Engineer: The target is the putative HTH-type transcriptional regulator YtcD from Eubacteriales: MLRDLLTGTKRYSDFQKSLPQISQKVLTQNLKSMVNDGIVIRIAYPEVPPRVEYSLSPLGASLKPIIKSMEIWGTDYLNTYKKQE

The starting antibody Fv, numbered sequentially along each chain, is: VH: EVKLVESGGGLVQPGGSLKLSCAASGIDIDFYWMSWVRQTPEKRLEWVAYIDEDGDDTYYPDTVKGRFTISRDNAKNSLYLQMSSLRSEDTAMYYCARADIDPGDTFYFAVWGAGTTVTVSS VL: DIQMTQSPSSLSASLGGKVTITCKASQDVKKRLAWYQHKPGKGPRLLIQYASTLQPDIPSRFTGSGSGRDYSFSISNLEPEDIAIYYCLQQHSSPTFGGGTQLEIK

Backbone model:
Amino acid sequence: MLRDLLTGTKRYSDFQKSLPQISQKVLTQNLKSMVNDGIVIRIAYPEVPPRVEYSLSPLGASLKPIIKSMEIWGTDYLNTYKKQE
Amino acid sequence: EVKLVESGGGLVQPGGSLKLSCAASGIDIDFYWMSWVRQTPEKRLEWVAYIDEDGDDTYYPDTVKGRFTISRDNAKNSLYLQMSSLRSEDTAMYYCARADIDPGDTFYFAVWGAGTTVTVSS
Amino acid sequence: DIQMTQSPSSLSASLGGKVTITCKASQDVKKRLAWYQHKPGKGPRLLIQYASTLQPDIPSRFTGSGSGRDYSFSISNLEPEDIAIYYCLQQHSSPTFGGGTQLEIK
Repeated sequence: MLRDLLTGTKRYSDFQKSLPQISQKVLTQNLKSMVNDGIVIRIAYPEVPPRVEYSLSPLGASLKPIIKSMEIWGTDYLNTYKKQE
Repeated sequence: EVKLVESGGGLVQPGGSLKLSCAASGIDIDFYWMSWVRQTPEKRLEWVAYIDEDGDDTYYPDTVKGRFTISRDNAKNSLYLQMSSLRSEDTAMYYCARADIDPGDTFYFAVWGAGTTVTVSS
Repeated sequence: DIQMTQSPSSLSASLGGKVTITCKASQDVKKRLAWYQHKPGKGPRLLIQYASTLQPDIPSRFTGSGSGRDYSFSISNLEPEDIAIYYCLQQHSSPTFGGGTQLEIK
């Protein structure tokens, strides 16, 4: 989810498409937790059908270097380990 | 099994008030948007309200805006509809529904209760 | 609001036969259209969404099609359990239902 938000504002269905193995319960629970922690900003517009958007807060955006470092480490691990098979 | 059970319907005079309840079992509703939908005596279905998972955002059609209030108590696993300034055209069977979001950002009414009847008559 | 004109209001057909119900929207609803089945004493049941996407537990003899303002719903190989009122629903804007179609078998 955080990696998706690094590319900009997302809607609930954008997470369903990128994370199809995760149930709606788990997805909603994680989004609620990140909003509660101040990492994610949720905006609900006053239109019908309801439009709800998620984006990184300034605090959430500060995690970008950490997320990038984890991505590099994971790529290096896969390139080192999986090539031996 | 998921069940939604409405209650609180009855006969009320025009201008009166009534509060409907919906008790959920088999799911934890605080993960879902919820809705009220009504069926008129002419068998027409009409959307009445949406509420988000925490109750922070609510939505209504113009026909009931300002007169009806949707609310929820997630600790009691319950949904409510407070109706005021009731009119004869509010006479209907009122259904509690779970509103799911699909990949197209469309809200659909996935699970429904059996309904509770409201009659507004002098 | 988008008005949904559903026709016919009632129809009767033989077991094993086929029926077709139509809904016309006052505006383009971009295939954001669902079909519901409603039996007495129960809440409505979702059959089809996005004009043509059948729900997982619904038999393939139920079909939907259409685009723009014009949508169709069909039931083939009619069974006694299909006696119900059927509704279309547009979800492109503030949700509005068609007027319903009472299906009878005989």

Analyst: Every structure and binding effect here is a computational prediction, not a measurement.

Engineer: How would heavy p.Asp57Val/p.Phe107Tyr change the interaction?

Analyst: It is predicted to strengthen it, and this becomes the working design. In CDR-H2, Val57 gives up a salt bridge to target Arg42 but still rests against Ala44, a natural partner for a small nonpolar side chain. In CDR-H3, Tyr107 meets target Pro50 as phenylalanine does. Neither mutation can be credited alone.

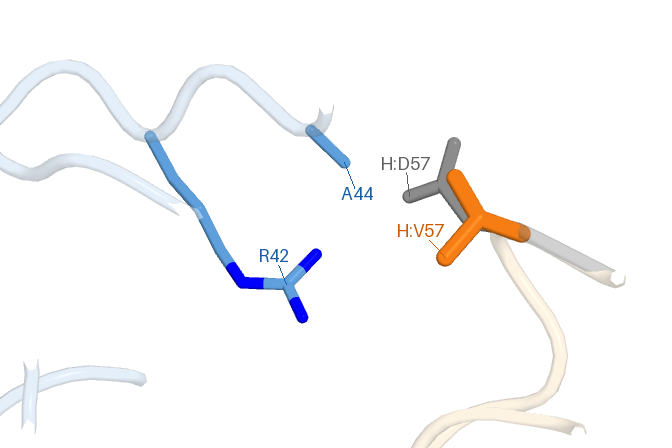
Heavy p.Asp57Val, with the old side chain in gray, the new one in orange, and target Arg42 and Ala44 in blue. Dashes in these pictures mark polar contacts in a single prediction; the description keeps to bonds found in a majority of the models.

Engineer: True or false: compared with the working design, heavy p.Tyr32Trp/p.Tyr59Lys changes binding very little.

Analyst: False; predicted binding deteriorates sharply. Heavy Tyr32 contacts target Gln24, while heavy Tyr59 hydrogen-bonds to the target's Tyr45 backbone and lies along Pro46, Glu47, Val48 and Pro50. The mutant cannot be placed reliably, so blaming the lost ring at 59 is only an inference.

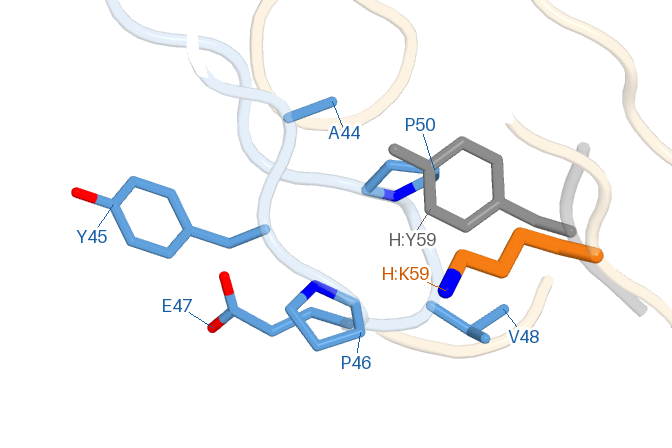
Heavy p.Tyr59Lys with target Ala44 through Val48 and Pro50.

Engineer: In what direction, if any, would heavy p.Tyr50Phe move binding?

Analyst: Downward, in the prediction. Heavy Tyr50 sits against target Pro50, whereas phenylalanine only grazes Val48. Light Ser94 gains packing and a backbone hydrogen bond with target Val48, without compensating. The hydroxyl may help position the ring.

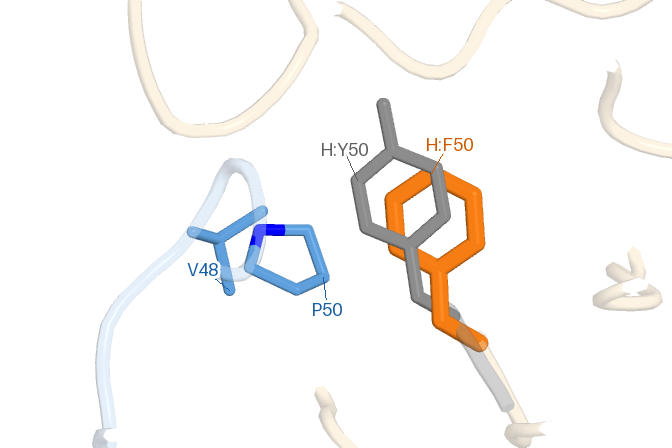
Heavy p.Tyr50Phe with target Val48 and Pro50.

Engineer: Is heavy p.Tyr32His/p.Trp33Arg likely to hurt the interaction?

Analyst: Yes, the predicted loss is large, with no trustworthy bound structure. In CDR-H1, Tyr32 contacts target Gln24, and heavy Trp33 covers target Pro50 and Val52. Arginine probably suits that nonpolar patch poorly, though histidine may contribute.

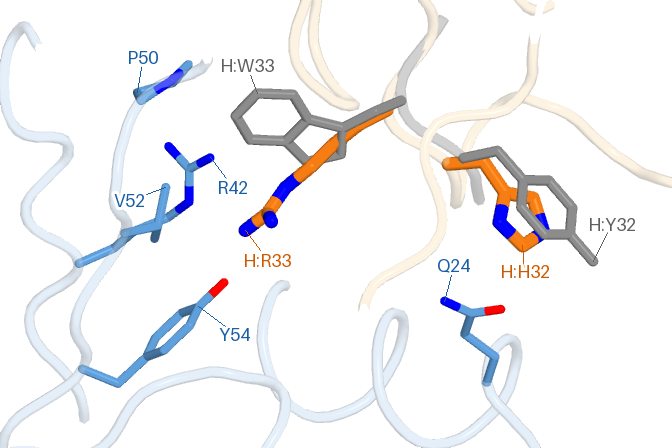
Heavy p.Tyr32His/p.Trp33Arg with target Gln24, Arg42, Pro50 and Val52.

Engineer: What would heavy p.Asp30Asn/p.Trp33Tyr/p.Asp105His do to the interaction?

Analyst: It is expected to weaken it greatly. Heavy Asn30 adds a hydrogen bond to target Lys32, and heavy Tyr33 gains one to target Arg42 but leaves Val52. Heavy His105 loses the salt bridge to target Arg11, and heavy Tyr59 releases target Tyr45 and Pro46. The new bonds apparently cannot offset these losses.

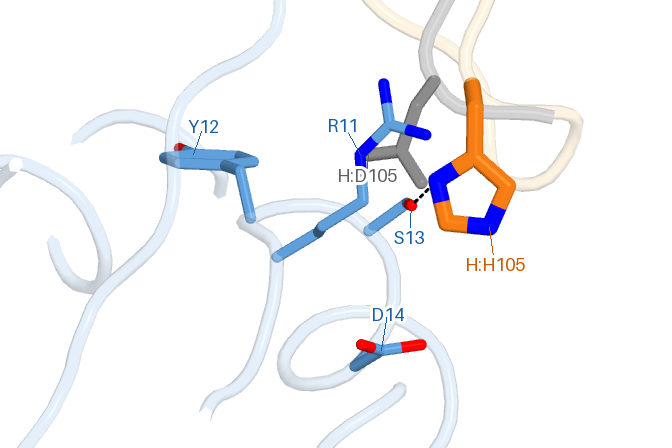
Heavy p.Asp105His with target Arg11 through Asp14.

Engineer: True or false: light p.His92Val changes binding very little.

Analyst: True, as modelled. Either side chain at this CDR-L3 position only brushes target Pro49, so little seems at stake. The working design keeps histidine.

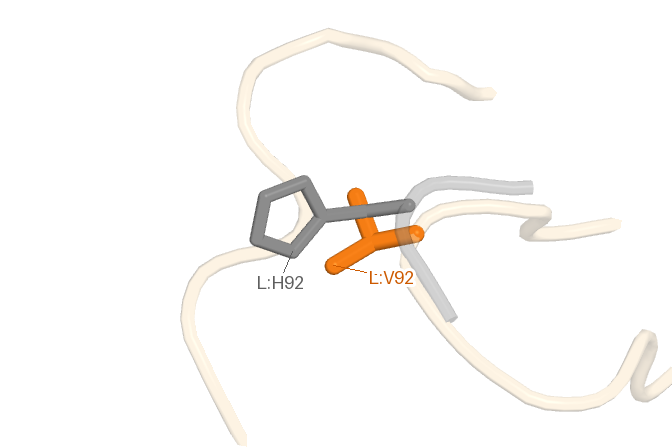
Light p.His92Val, with no target residue near enough to draw.

Engineer: Which way, if any, would heavy p.Tyr32Asn/p.Tyr107Arg with light p.Ser94Asp move binding?

Analyst: Steeply downward, by prediction, and the mutant's placement is uncertain. The heavy mutations remove rings from target Gln24 and Pro50, while the light one puts a charge where serine skims target Val48 and Pro49. Any of these could matter.

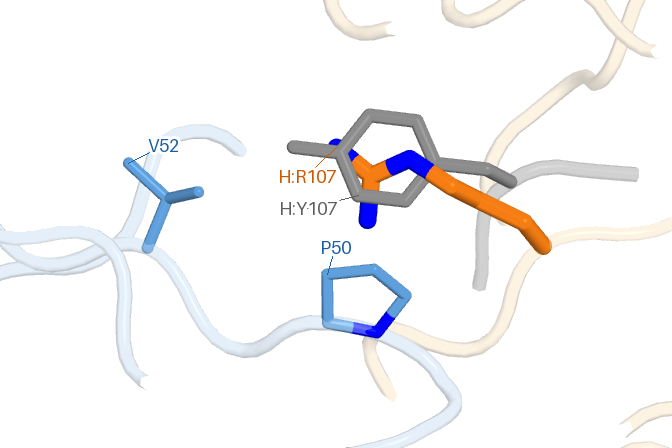
Heavy p.Tyr107Arg with target Pro50 and Val52.

Engineer: Would heavy p.Pro103Gly/p.Tyr107Phe hurt the interaction?

Analyst: Yes, it is predicted to. Heavy Phe107 still meets target Pro50, but heavy Gly103 lacks proline's backbone hydrogen bond to target Ser13. Glycine may loosen CDR-H3, although the reversion at 107 could also cost something.

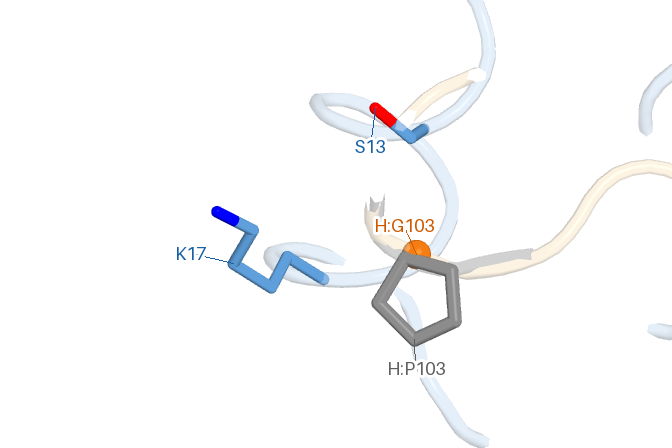
Heavy p.Pro103Gly with target Ser13 and Lys17.

Engineer: How would heavy p.Asp105Lys change the interaction?

Analyst: It would weaken it severely, according to the prediction. In CDR-H3, Asp105 forms a salt bridge with target Arg11 and hydrogen-bonds to both the backbone and side chain of Ser13. No dependable arrangement emerges for lysine, but a positive charge beside arginine plausibly turns attraction into repulsion.

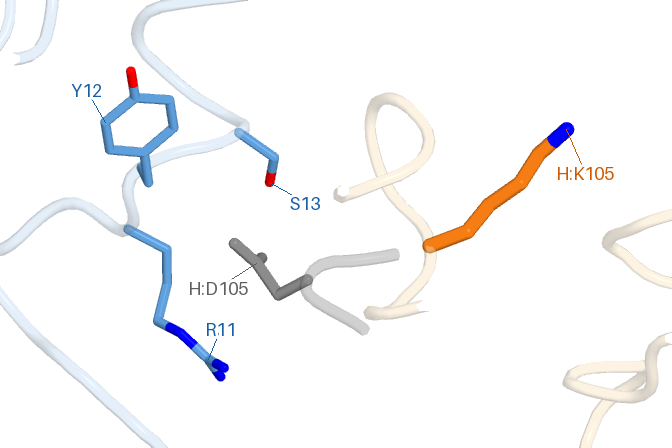
Heavy p.Asp105Lys laid onto the working design's pose, with target Arg11, Tyr12 and Ser13.

Engineer: True or false: heavy p.Glu53Leu/p.Val57Thr with light p.Val29Ile makes little difference.

Analyst: False; computed binding falls a long way, and the new contacts are unresolved. Heavy Glu53 touches target Thr28 and pairs with Arg42 in a salt bridge that leucine cannot make. Heavy Thr57 adds polarity at the site facing target Ala44, while light Val29 has no consistent target contact. The lost charge is a plausible cause.

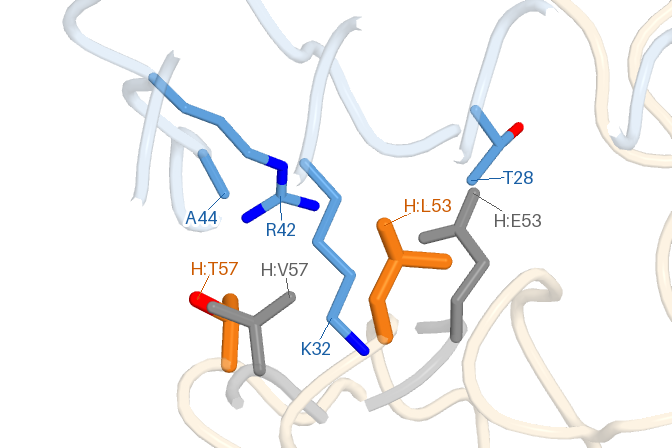
Heavy p.Glu53Leu/p.Val57Thr with target Thr28, Lys32, Arg42 and Ala44.

Engineer: In what direction, if any, would heavy p.Asp30Glu/p.Pro103Thr with light p.Lys30Asp move binding?

Analyst: Upward, in the prediction, and all three enter the working design. Heavy Glu30 and Thr103 keep their positions' backbone hydrogen bonds to target Lys32 and Ser13, and light residue 30 makes no lasting contact either way. Heavy Ile101 gains backbone hydrogen bonds to target Gln16 and Gln24. CDR-H3 may settle differently, but no single mutation can be credited.

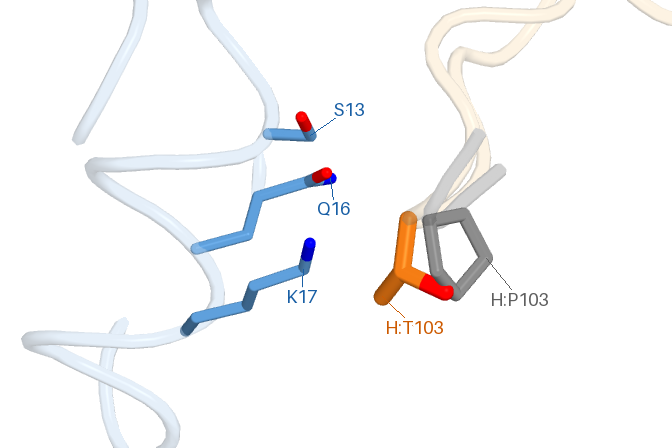
Heavy p.Pro103Thr with target Ser13, Gln16 and Lys17.

Engineer: Is heavy p.Tyr32Lys/p.Asp52Val/p.Ile101Ala likely to hurt?

Analyst: Yes, badly, as computed. It replaces the ring against target Gln24, removes an acid paired with target Arg42, and shortens the side chain against target Tyr12. The mutant has no convincing docked structure, and these effects cannot be separated.

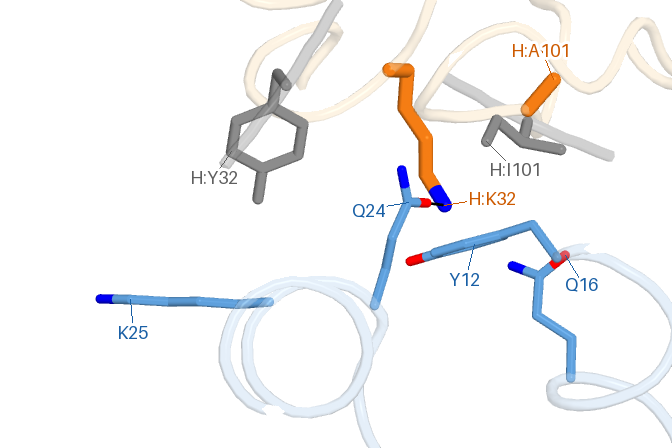
Heavy p.Tyr32Lys/p.Ile101Ala with target Tyr12, Gln16, Gln24 and Lys25.

Engineer: How would heavy p.Gly104Asn affect the interaction?

Analyst: It is predicted to strengthen it, and the working design takes it on. Both residues at this CDR-H3 position hardly reach target Ser13. Heavy Thr103 trades its backbone hydrogen bond to that serine for packing against target Gln16, and heavy Asp105 loses packing against the serine. These contacts don't clearly explain the gain; replacing glycine may restrain the loop.

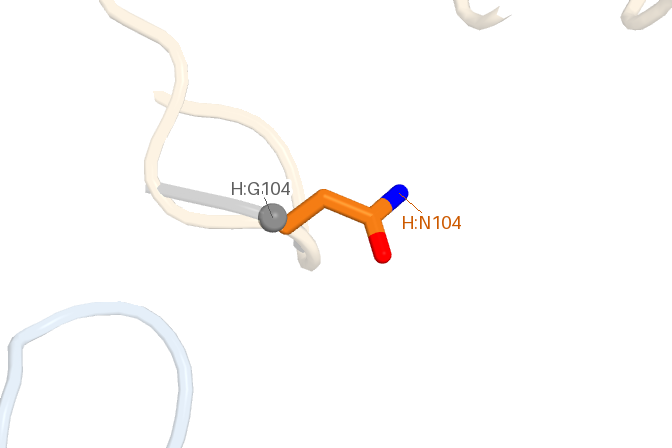
Heavy p.Gly104Asn, with no target residue near enough to draw.

Engineer: True or false: heavy p.Phe31Trp/p.Tyr50Phe/p.Tyr107His changes binding very little.

Analyst: False; modelled binding deteriorates. Heavy Phe31 lies against the target helix at Lys25, Thr28 and Gln29, and tryptophan extends that to Lys32. The other two rings still meet target Pro50, but heavy Asp105 swaps a hydrogen bond to target Ser13 for packing. Heavy p.Tyr50Phe is unfavorable alone, so tryptophan need not be at fault.

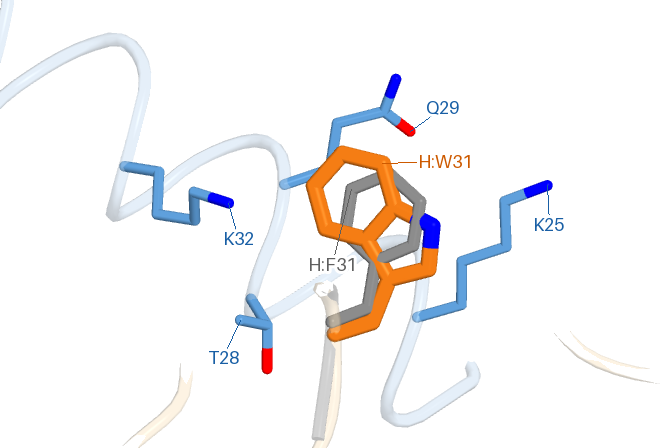
Heavy p.Phe31Trp with target Lys25, Thr28, Gln29 and Lys32.

Engineer: Which way, if any, would heavy p.Glu53Ser/p.Asp100Arg move binding?

Analyst: Far downward, by prediction. Heavy Ser53 loses the salt bridge to target Arg42 and most contact with Thr28. Heavy Arg100, like aspartate, only skims target Gln24. Heavy Asp28 gains a salt bridge to target Lys25, but heavy Thr103 leaves target Gln16. This again suggests that the acid at 53 matters, without isolating it.

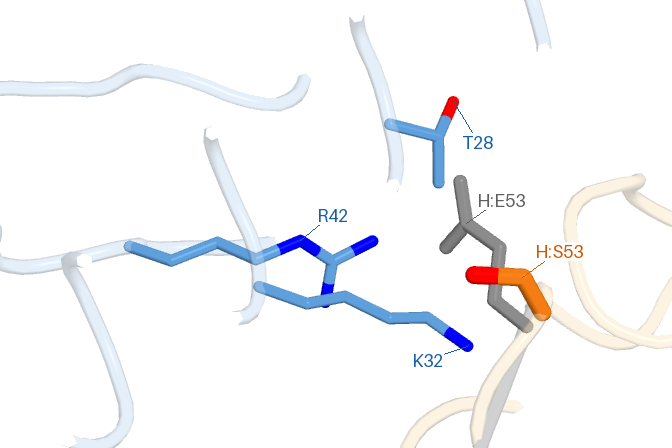
Heavy p.Glu53Ser with target Thr28, Lys32 and Arg42.

Engineer: Would heavy p.Asp54Gly/p.Asp100Phe/p.Ile101Leu harm the interaction?

Analyst: Yes, a large loss is expected. Heavy Phe100 gains packing against target Gln24, but heavy Gly54 forfeits the salt bridge to target Lys32. Heavy Leu101 scarcely reaches target Tyr12 and lacks the backbone hydrogen bonds to Gln16 and Gln24. Isoleucine's branching may matter to the fit.

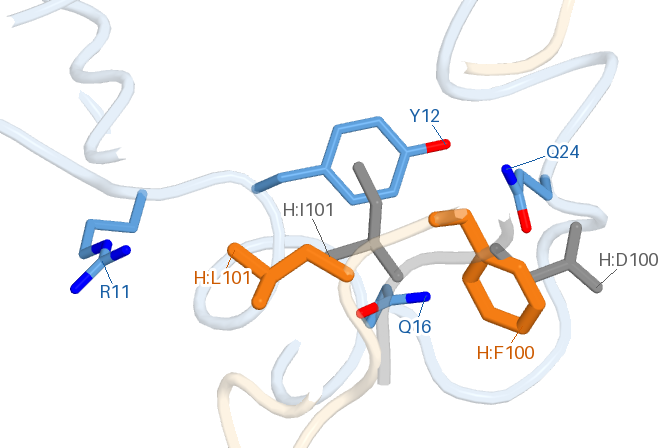
Heavy p.Asp100Phe/p.Ile101Leu with target Arg11, Tyr12, Gln16 and Gln24.

Engineer: How would heavy p.Asp52Ser/p.Tyr59Arg change the interaction?

Analyst: It is predicted to weaken it greatly. Heavy Ser52 loses the salt bridge to target Arg42, though heavy Asp56 picks one up. Heavy Arg59 keeps the bond to target Tyr45 and contact with Pro46 and Val48, but loses Glu47 and Pro50. A ring seems to cover this loop better.

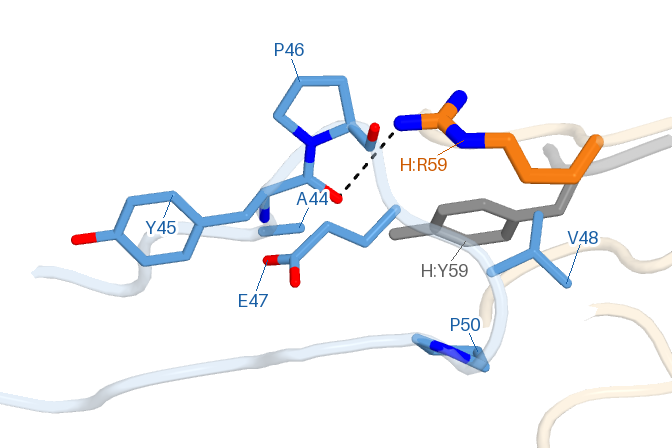
Heavy p.Tyr59Arg with target Ala44 through Val48 and Pro50.

Engineer: True or false: light p.Ser94Pro changes binding very little.

Analyst: True, in the prediction. This CDR-L3 serine grazes target Val48 and Pro49, while proline sits more firmly against Val48 without evident benefit. The working design keeps serine.

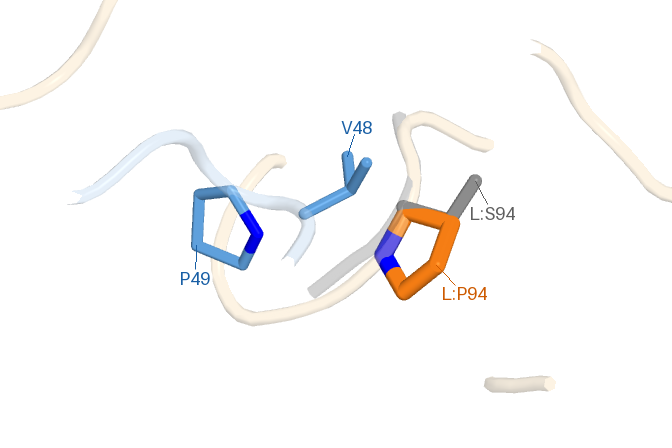
Light p.Ser94Pro with target Val48 and Pro49.

Engineer: Which design is best overall?

Analyst: The one carrying heavy p.Asp30Glu/p.Asp57Val/p.Pro103Thr/p.Gly104Asn/p.Phe107Tyr and light p.Lys30Asp. Its predicted binding is far better than the starting design's, with moderate confidence in the interface. Its sequence is: VH: EVKLVESGGGLVQPGGSLKLSCAASGIDIEFYWMSWVRQTPEKRLEWVAYIDEDGDVTYYPDTVKGRFTISRDNAKNSLYLQMSSLRSEDTAMYYCARADIDTNDTYYFAVWGAGTTVTVSS VL: DIQMTQSPSSLSASLGGKVTITCKASQDVDKRLAWYQHKPGKGPRLLIQYASTLQPDIPSRFTGSGSGRDYSFSISNLEPEDIAIYYCLQQHSSPTFGGGTQLEIK

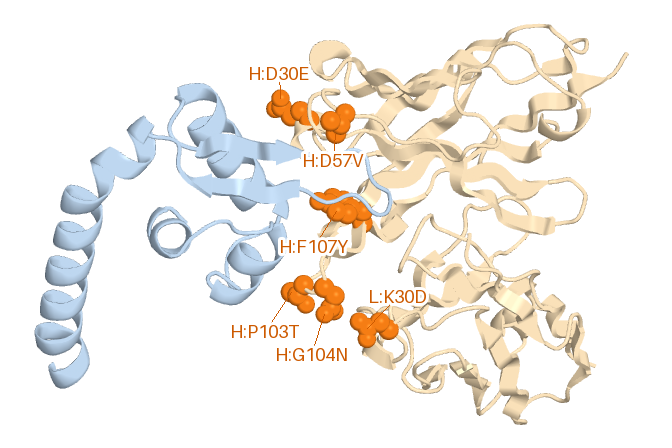
The whole final complex, with the target in pale blue, the binder in pale orange, and side chains that differ from the start as orange spheres.

Engineer: What does this target want from a binder?

Analyst: The predictions favor an interface carried by the heavy chain, with acids facing the target's basic residues: heavy Asp105 at target Arg11, heavy Asp52 and Glu53 at target Arg42, and heavy Asp54 at target Lys32. They also favor aromatic heavy Trp33, Trp47, Tyr50, Tyr59 and Tyr107 around target Val48 and Pro50, heavy Phe31 and Tyr32 along the target helix from Gln24 to Gln29, and heavy Ile101 against target Tyr12. Among these, only Asp105 and Tyr50 have support from single mutations.

There appears to be room for change at heavy 30, 57, 103 and 104, while the mutations at light 92 and 94 make little difference. The predictions argue against neutralizing or reversing those key acids, swapping interface rings for lysine or arginine, and accepting a new contact at the expense of the existing network.